Let's begin with the starting design, a 76-residue helical minibinder, and its target, a HIT domain-containing protein.

Target sequence: MKDCVFCKIVTGKIPSYKVYEDNDFMGFLDIAPLNPGNVLLIPKTHYHWVYDAPNMGKYFEVARKIGIAAQKAVGAHSINFLTLGYEVPHAHIRIIPRFDNDGHTDGIRLSAVKKIAPDEMKKIAEHILKNIKSQMSKVKST

Starting design: GMREGETLAEYLLREADRYPPRLRRALRAYLANPTPESLERLRRAFEREGPFLDRIEQYYVAYFLRQAEEELERRR

The predicted pose of the binder on its target:
């Protein structure tokens, strides 16, 4: 727990490109993204595996909202959800926008990290955040 | 992992002997003489050798590079 890089992001000791936060979850851009708009959605409490986190329904509903927002922000044709826990043992859902010829196949290549400039990362995060807020406002108003 | 009160720079220097050679050398060079040129060499070394690090170390180096670039922008 004290040595967990994602816990340090939750506490703000390591800054991140945050795109979502509620009482239970935090979403931020992967600093080693597999494609533009790749978000990591994590519980703020340290659980090793995604299936250890309480309220799986809410966890995936939030992942869905972020995924749709990210898809729109980067113009992806689809999104993938992937959860592993062998490299960083803090539960995370990888939300991965997909593009033609993006270097992945029907499986995600964890080593296929894309180079995205810091200014572009900031713009992507701002667009995702705006799109999430827009989704929530439309539901409430109508 | 990174200890309480430890900076990213202190952490990376402590772990440097475990990193691949180009990354280790570029990291130490940057920390000894932080310039735009040494930062660019570090970025290139990370692009080349970063995939050989485990994911946790990739994250710590990536966040350090972001921090260093932000500091360079403040000096413009």
């Amino acid at each position: 727990m004290k040595d967990c890089v994602f816990c340090k992001i939750v506490t703000g000791k390591i800054p991140s490109y945050k795109v979502y936060e509620d009482n239970d979850f935090m979403g931020f851009l992967d600093i080693a993204p597999l494609n533009p708009g790749n978000v990591l959605l994590i519980p703020k409490t340290h659980y090793h595996w995604v299936y250890d986190a309480p309220n799986m329904g809410k966890y995936f509903e939030v992942a869905r909202k972020i995924g749709i927002a990210a898809q729109k922000a980067v113009g992806a044709h689809s999104i993938n959800f992937l959860t592993l826990g062998y490299e960083v043992p803090h539960a995370h859902i990888r939300i991965i926008p997909r593009f033609d010829n993006d270097g992945h196949t029907d499986g995600i290549r964890l080593s296929a990290v894309k180079k995205i400039a810091p200014d572009e990362m900031k713009k992507i995060a701002e667009h995702i955040l705006k799109n999430i807020k827009s989704q929530m406002s439309k539901v409430k108003s109508t | 992992g990174m200890r309480e009160g430890e900076t990213l720079a202190e952490y990376l220097l402590r772990e440097a002997d475990r990193y691949p050679p180009r990354l280790r050398r570029a990291l130490r060079a940057y920390l000894a003489n932080p310039t735009p040129e040494s930062l660019e060499r570090l970025r290139r070394a990370f692009e080349r050798e970063g995939p050989f690090l485990d994911r946790i170390e990739q994250y710590y180096v990536a966040y350090f590079l972001r921090q260093a670039e932000e500091e360079l922008e403040r000096r413009r």

The binder rests mainly on its fourth helix. There, Tyr59, Tyr60 and Tyr63 cover a largely nonpolar target surface that includes Val5, Phe6, Ile9, Ile14 and Ile31, while Arg55 forms a salt bridge with the target's Glu87. At the edges, the binder's Met2 meets the target's Lys8, and its Glu47 pairs with the target's Lys115.

All the structures and outcomes here are predicted, not measured. Each step edits the working design, the best so far, and we keep the edits only if the result ranks higher.

## Step 1: Position 69

We start on helix 4 with Glu69Val, which ranks lower. The glutamate only grazes the target's Pro118, and with valine there is no reliable model of the complex. Valine is a poorer helix former, which may matter, but the contacts offer no explanation.

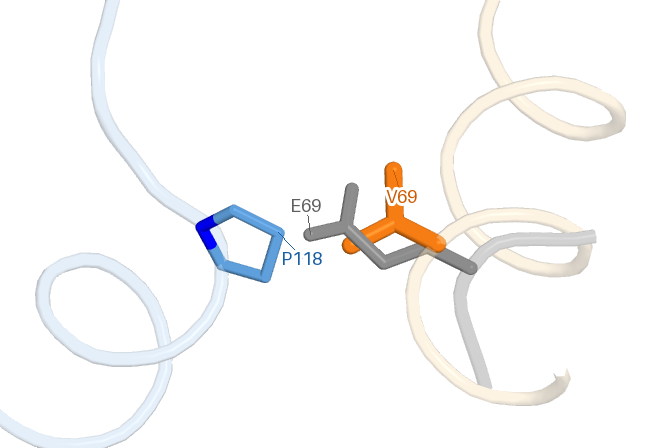
Glu69Val near the target's Pro118, with the old side chain gray, the new one orange and target residues blue. In every panel, a dashed line is a polar contact in that particular model; the text goes by what most predictions agree on, which may be fewer bonds.

## Step 2: Positions 63 and 69

Tyr63Gln with Glu69Tyr, both on helix 4, is inferior by the score. Again the binder cannot be placed with confidence. Tyr63 had covered the target's Ile9, Ile14 and Ile31, a greasy patch that polar glutamine probably suits poorly, though the edit at 69 could also be responsible.

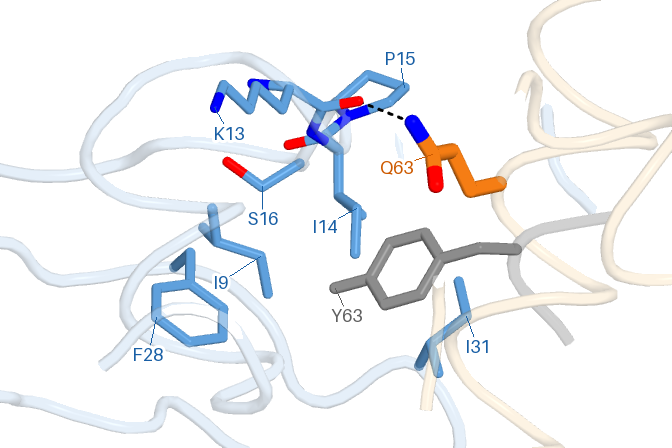
Tyr63Gln among the target's Ile9, Ile14, Phe28 and Ile31.

## Step 3: Position 66

With Arg66Phe, on the same helix, the modelled interface improves. Arginine hydrogen-bonded to the backbone of the target's Pro15 and lay against Tyr17. Phenylalanine gives up that bond but covers Pro15, Ser16, Tyr17 and Ile31, suggesting that nonpolar packing is worth more here. We keep it.

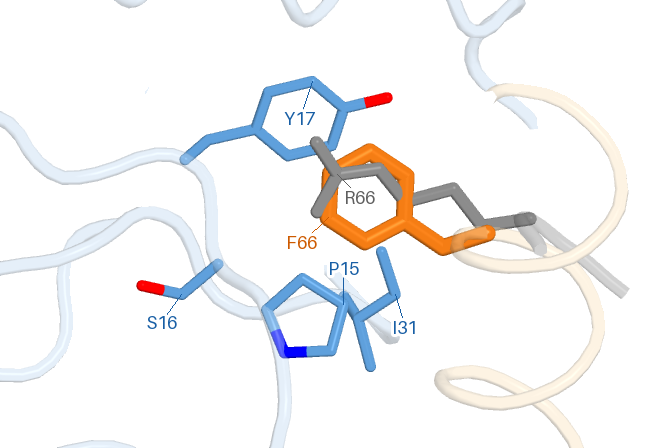
Arg66Phe beside the target's Pro15, Ser16, Tyr17 and Ile31.

## Step 4: Positions 1 and 2

Now to the N-terminal loop, where Gly1Glu plus Met2Tyr is expected to reduce affinity. Position 1 still just brushes the target's Asp3. Methionine touched the target's Lys8 and Ile14; tyrosine keeps Lys8 but loses the backbone hydrogen bond to it, along with Ile14. The binder's Tyr60 also leaves Ile14, so poorer coverage there may contribute.

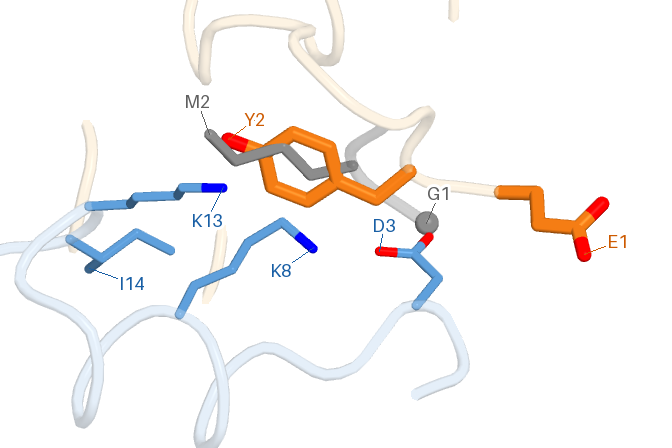
Met2Tyr and Gly1Glu near the target's Asp3, Lys8, Lys13 and Ile14.

## Step 5: Positions 1 and 56

Combine Gly1Ala with Ile56Arg, and the modelled interaction gets weaker. Position 1 remains marginal. On helix 4, isoleucine sat against the target's Glu87 and Val88, whereas arginine touches only Glu87, without forming a salt bridge. The binder's Tyr60 again leaves the target's Ile14. Lost nonpolar packing is a plausible cause.

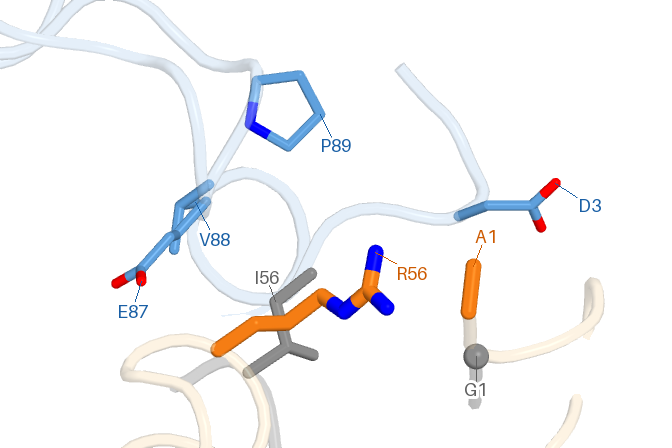
Ile56Arg and Gly1Ala with the target's Asp3, Glu87 and Val88.

## Step 6: Positions 4 and 62

Glu4Asp together with Ala62Gly is superior by the score. In the loop, glutamate had no lasting contact, but aspartate forms a salt bridge with the target's Lys8. On helix 4, glycine largely gives up alanine's contact with the target's Ile31, perhaps letting the helix settle closer: the binder's Tyr63 now reaches the target's Ser16 and Phe28 and hydrogen-bonds to the Leu29 backbone. The binder's Glu47 loses its salt bridge. Either edit could deserve the credit, and both stay.

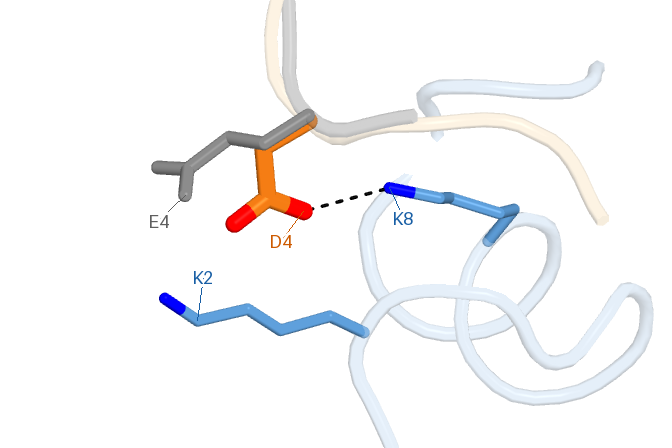
Glu4Asp near the target's Lys2 and Lys8.

## Step 7: Positions 3 and 55

Next come Arg3Leu and Arg55Leu, and the modelled interface deteriorates sharply. Loop position 3 is peripheral either way. Arg55, despite the target's like-charged Arg94 nearby, made a salt bridge to Glu87 and a hydrogen bond to the Leu110 backbone. Leucine lies against the target's Glu87 and Val88 but can make neither bond. The binder's Asp4 loses its salt bridge too.

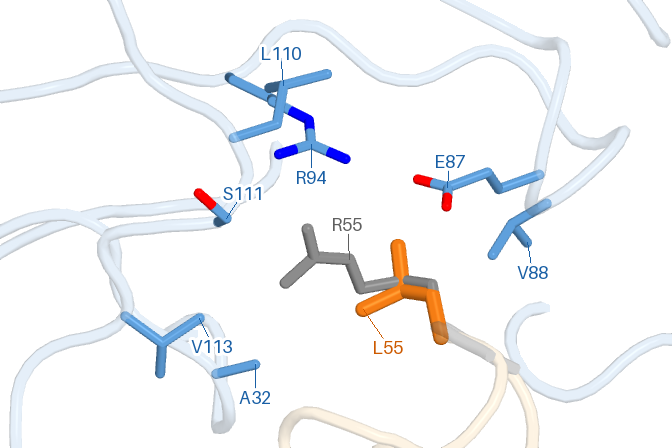
Arg55Leu among the target's Glu87, Val88, Arg94 and Leu110.

## Step 8: Positions 46 and 58

The pair Phe46Tyr and Gln58Leu is expected to enhance affinity. On helix 3, tyrosine just reaches the target's Ala32, where phenylalanine had no steady partner. On helix 4, glutamine only skimmed that area, but leucine packs against Ala32, and the binder's Tyr59 joins it. Together they seem to enclose this small nonpolar residue better, and we carry both forward.

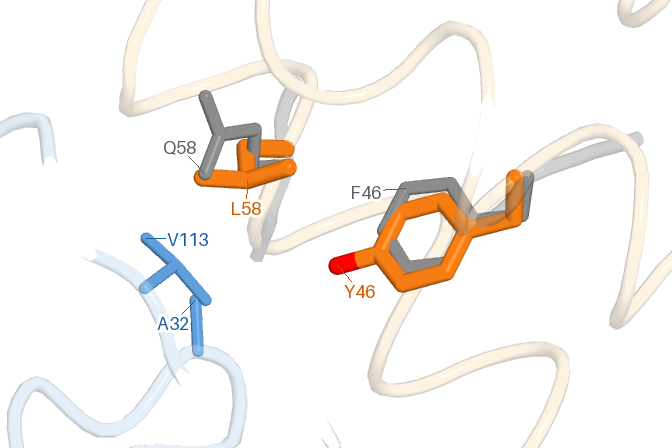
Gln58Leu and Phe46Tyr near the target's Ala32 and Val113.

## Step 9: Positions 1 and 69

Gly1Ala returns, this time with Glu69Arg, and the design ranks lower. Both positions make firmer contact, alanine with the target's Asp3 and arginine with its Pro118. However, the binder's Asp4 parts from the target's Lys8, which may outweigh those gains at the rim.

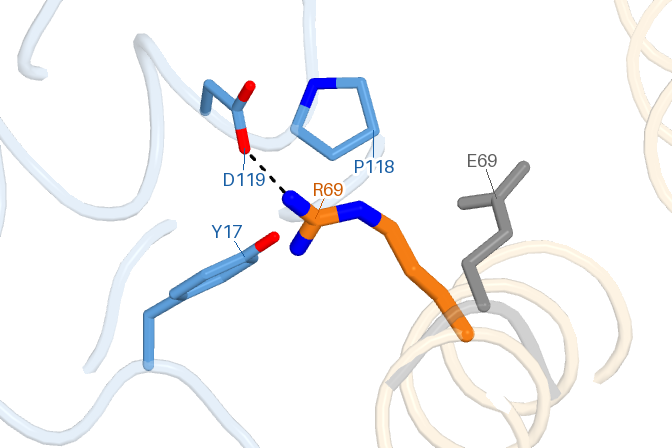
Glu69Arg near the target's Tyr17, Pro118 and Asp119.

## Step 10: Position 47

Reverse a charge on helix 3 with Glu47Lys, and the modelled interaction gets weaker. Both side chains lie against the target's Lys115. Although the working design has no salt bridge here, an acid is probably a better neighbour for that lysine than another positive charge.

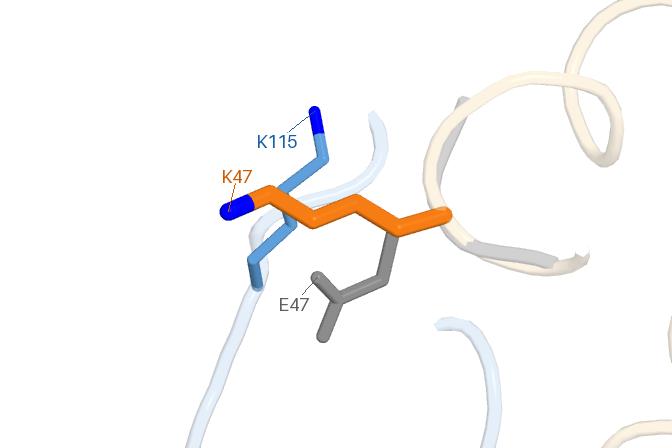
Glu47Lys beside the target's Lys115.

## Step 11: Positions 55 and 63

Arg55Tyr with Tyr63Leu is far inferior by the score. Tyrosine at 55 finds the target's Phe6 and Val88 and hydrogen-bonds to Asp30, but sacrifices the Glu87 salt bridge. Leucine at 63 touches only the target's Pro15, abandoning the isoleucine patch and the Leu29 backbone bond. The binder shifts and its N-terminal loop loses contacts, suggesting that the original pair helps set the pose.

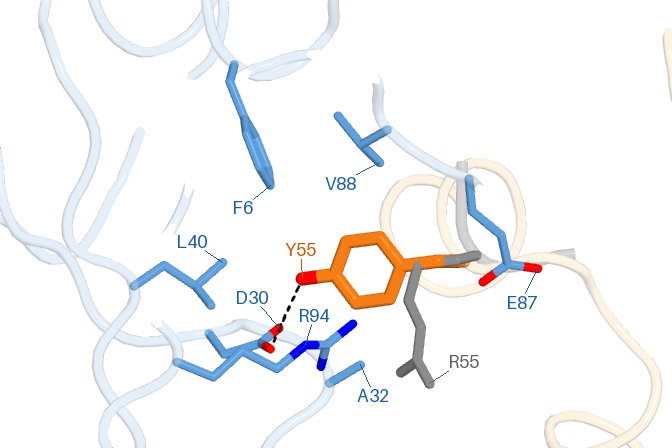
Arg55Tyr among the target's Phe6, Asp30, Glu87 and Val88.

## Step 12: Positions 1 and 66

With Gly1Tyr and Phe66Leu, the modelled interface deteriorates. Leucine retains phenylalanine's contacts with the target's Pro15, Ser16 and Tyr17. Tyrosine presses on the target's Asp3, which glycine hardly touched, and the binder's Asp4 now sits close to that same acid. Repulsion may be the cost.

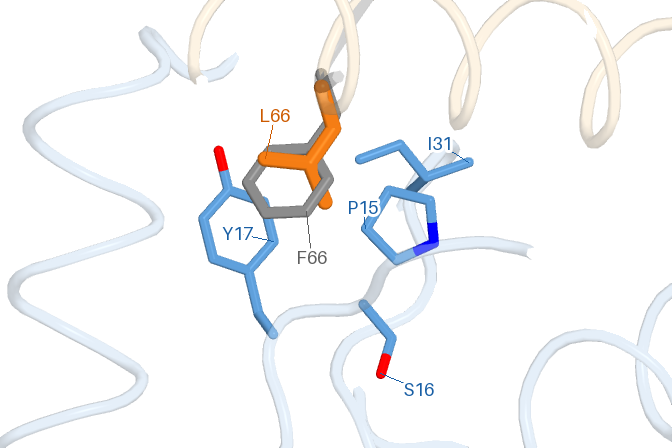
Phe66Leu beside the target's Pro15, Ser16, Tyr17 and Ile31.

## Step 13: Positions 46 and 55

Tyr46Phe and Arg55Lys look conservative, yet they are expected to reduce affinity greatly. Position 46 loses its light touch on the target's Ala32. Lysine stays near the target's Arg94 but makes neither the Glu87 salt bridge nor the Leu110 backbone bond, and the binder's Asp4 bridge goes as well. Charge alone seems insufficient; arginine's longer, forked side chain may be needed.

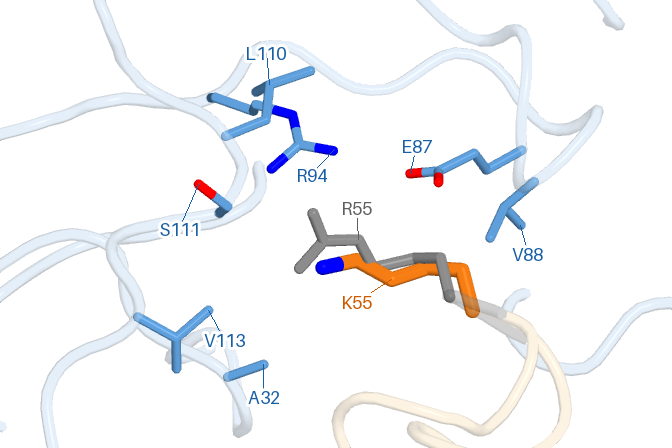
Arg55Lys among the target's Glu87, Val88, Arg94 and Leu110.

## Step 14: Positions 8 and 47

Leu8Ala plus Glu47Pro ranks much lower. On helix 1, leucine reached the target's Ile14, and alanine falls short. Proline scarcely meets the target's Lys115, where glutamate rested, and may distort helix 3. Once more the binder's Asp4 loses its salt bridge. We can't divide the blame.

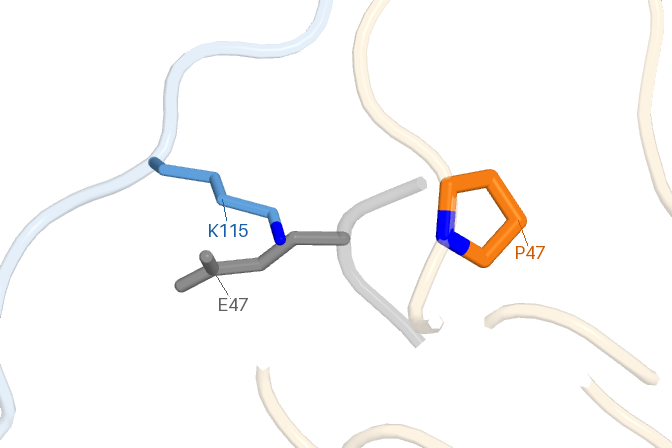
Glu47Pro near the target's Lys115.

## Step 15: Positions 15 and 66

Here Phe66Leu is paired with Glu15Gln, and the modelled interaction gets stronger. Leucine holds the target's Pro15, Ser16 and Tyr17 and adds Ile31, which phenylalanine had lost in step 6. Position 15, on helix 1, has no steady target contact before or after. Since Phe66Leu also featured in step 12, the accompanying edit evidently matters, and leucine alone can't claim the gain. Both edits join the working design.

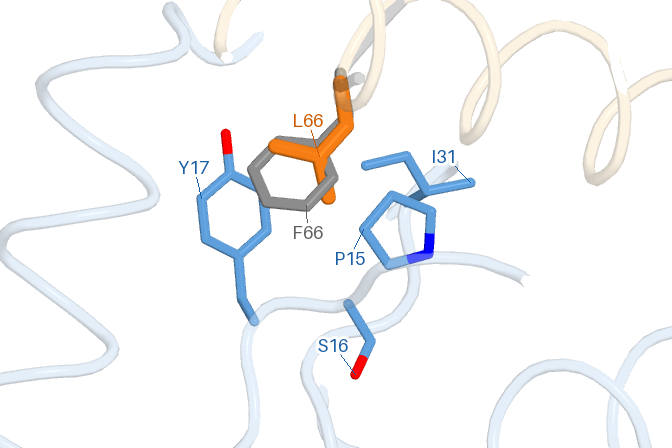
Phe66Leu against the target's Pro15, Ser16, Tyr17 and Ile31.

## Step 16: Position 62

After Gly62Met, the modelled interface deteriorates badly. Where glycine barely met the target's Ile31, methionine packs against Ile31 and Ala32, but the binder's Tyr59 loses its packing on the target's Phe6 and Asp30. The added bulk probably props helix 4 away from the surface.

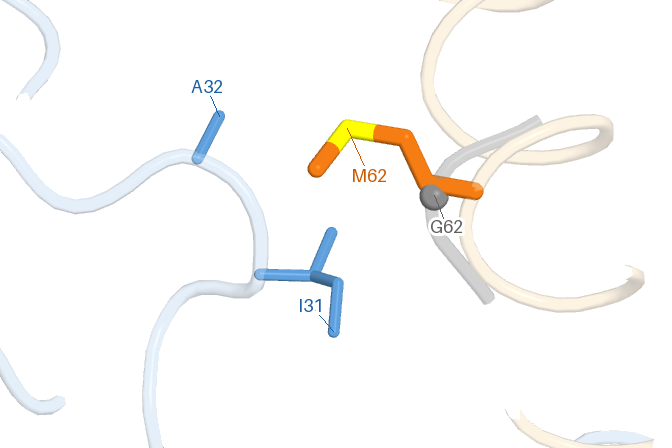
Gly62Met beside the target's Ile31 and Ala32.

## What this target wants

The best design is the one from step 15, carrying Glu4Asp, Glu15Gln, Phe46Tyr, Gln58Leu, Ala62Gly and Arg66Leu. It ranks far higher than the start, and its interface is predicted with confidence.

Final design: GMRDGETLAEYLLRQADRYPPRLRRALRAYLANPTPESLERLRRAYEREGPFLDRIELYYVGYFLLQAEEELERRR

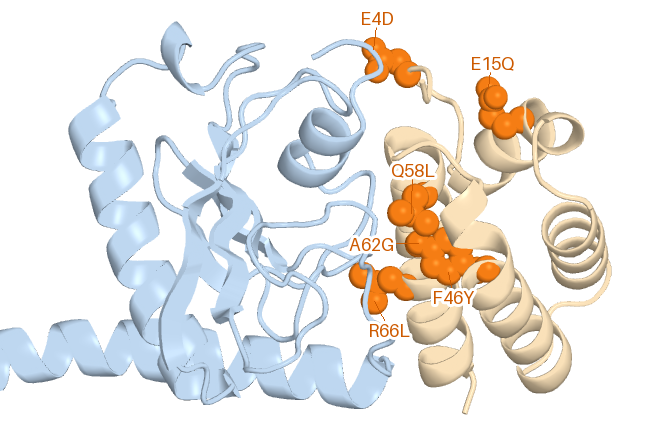
The final complex, with the target pale blue, the binder pale orange and side chains that differ from the start as orange spheres.

So, what do the predictions favor? Above all, a helix that lies close and presents tyrosines to the target's nonpolar surface. The binder's Tyr63 covers the isoleucine patch and bonds to the target's Leu29 backbone. Tyr59 and Tyr60, never edited, add packing and hydrogen bonds, Tyr59 to the target's Asp30 and Arg94.

Around them, the models prefer leucine or phenylalanine at 66 for the target's Pro15 to Tyr17 stretch, leucine at 58 for its Ala32, and very little side chain at 62. They favor arginine at 55, bridging the target's Glu87 and Leu110 backbone, although every replacement came with a second edit. At the edges, they favor aspartate at 4 facing the target's Lys8, and Met2 and Leu8 covering its Ile14.

They argue against bulk at 62, a positive charge at 47, and replacing Arg55, Tyr63 or Glu69. On this target, an extra contact seems to help only when the existing anchors stay seated.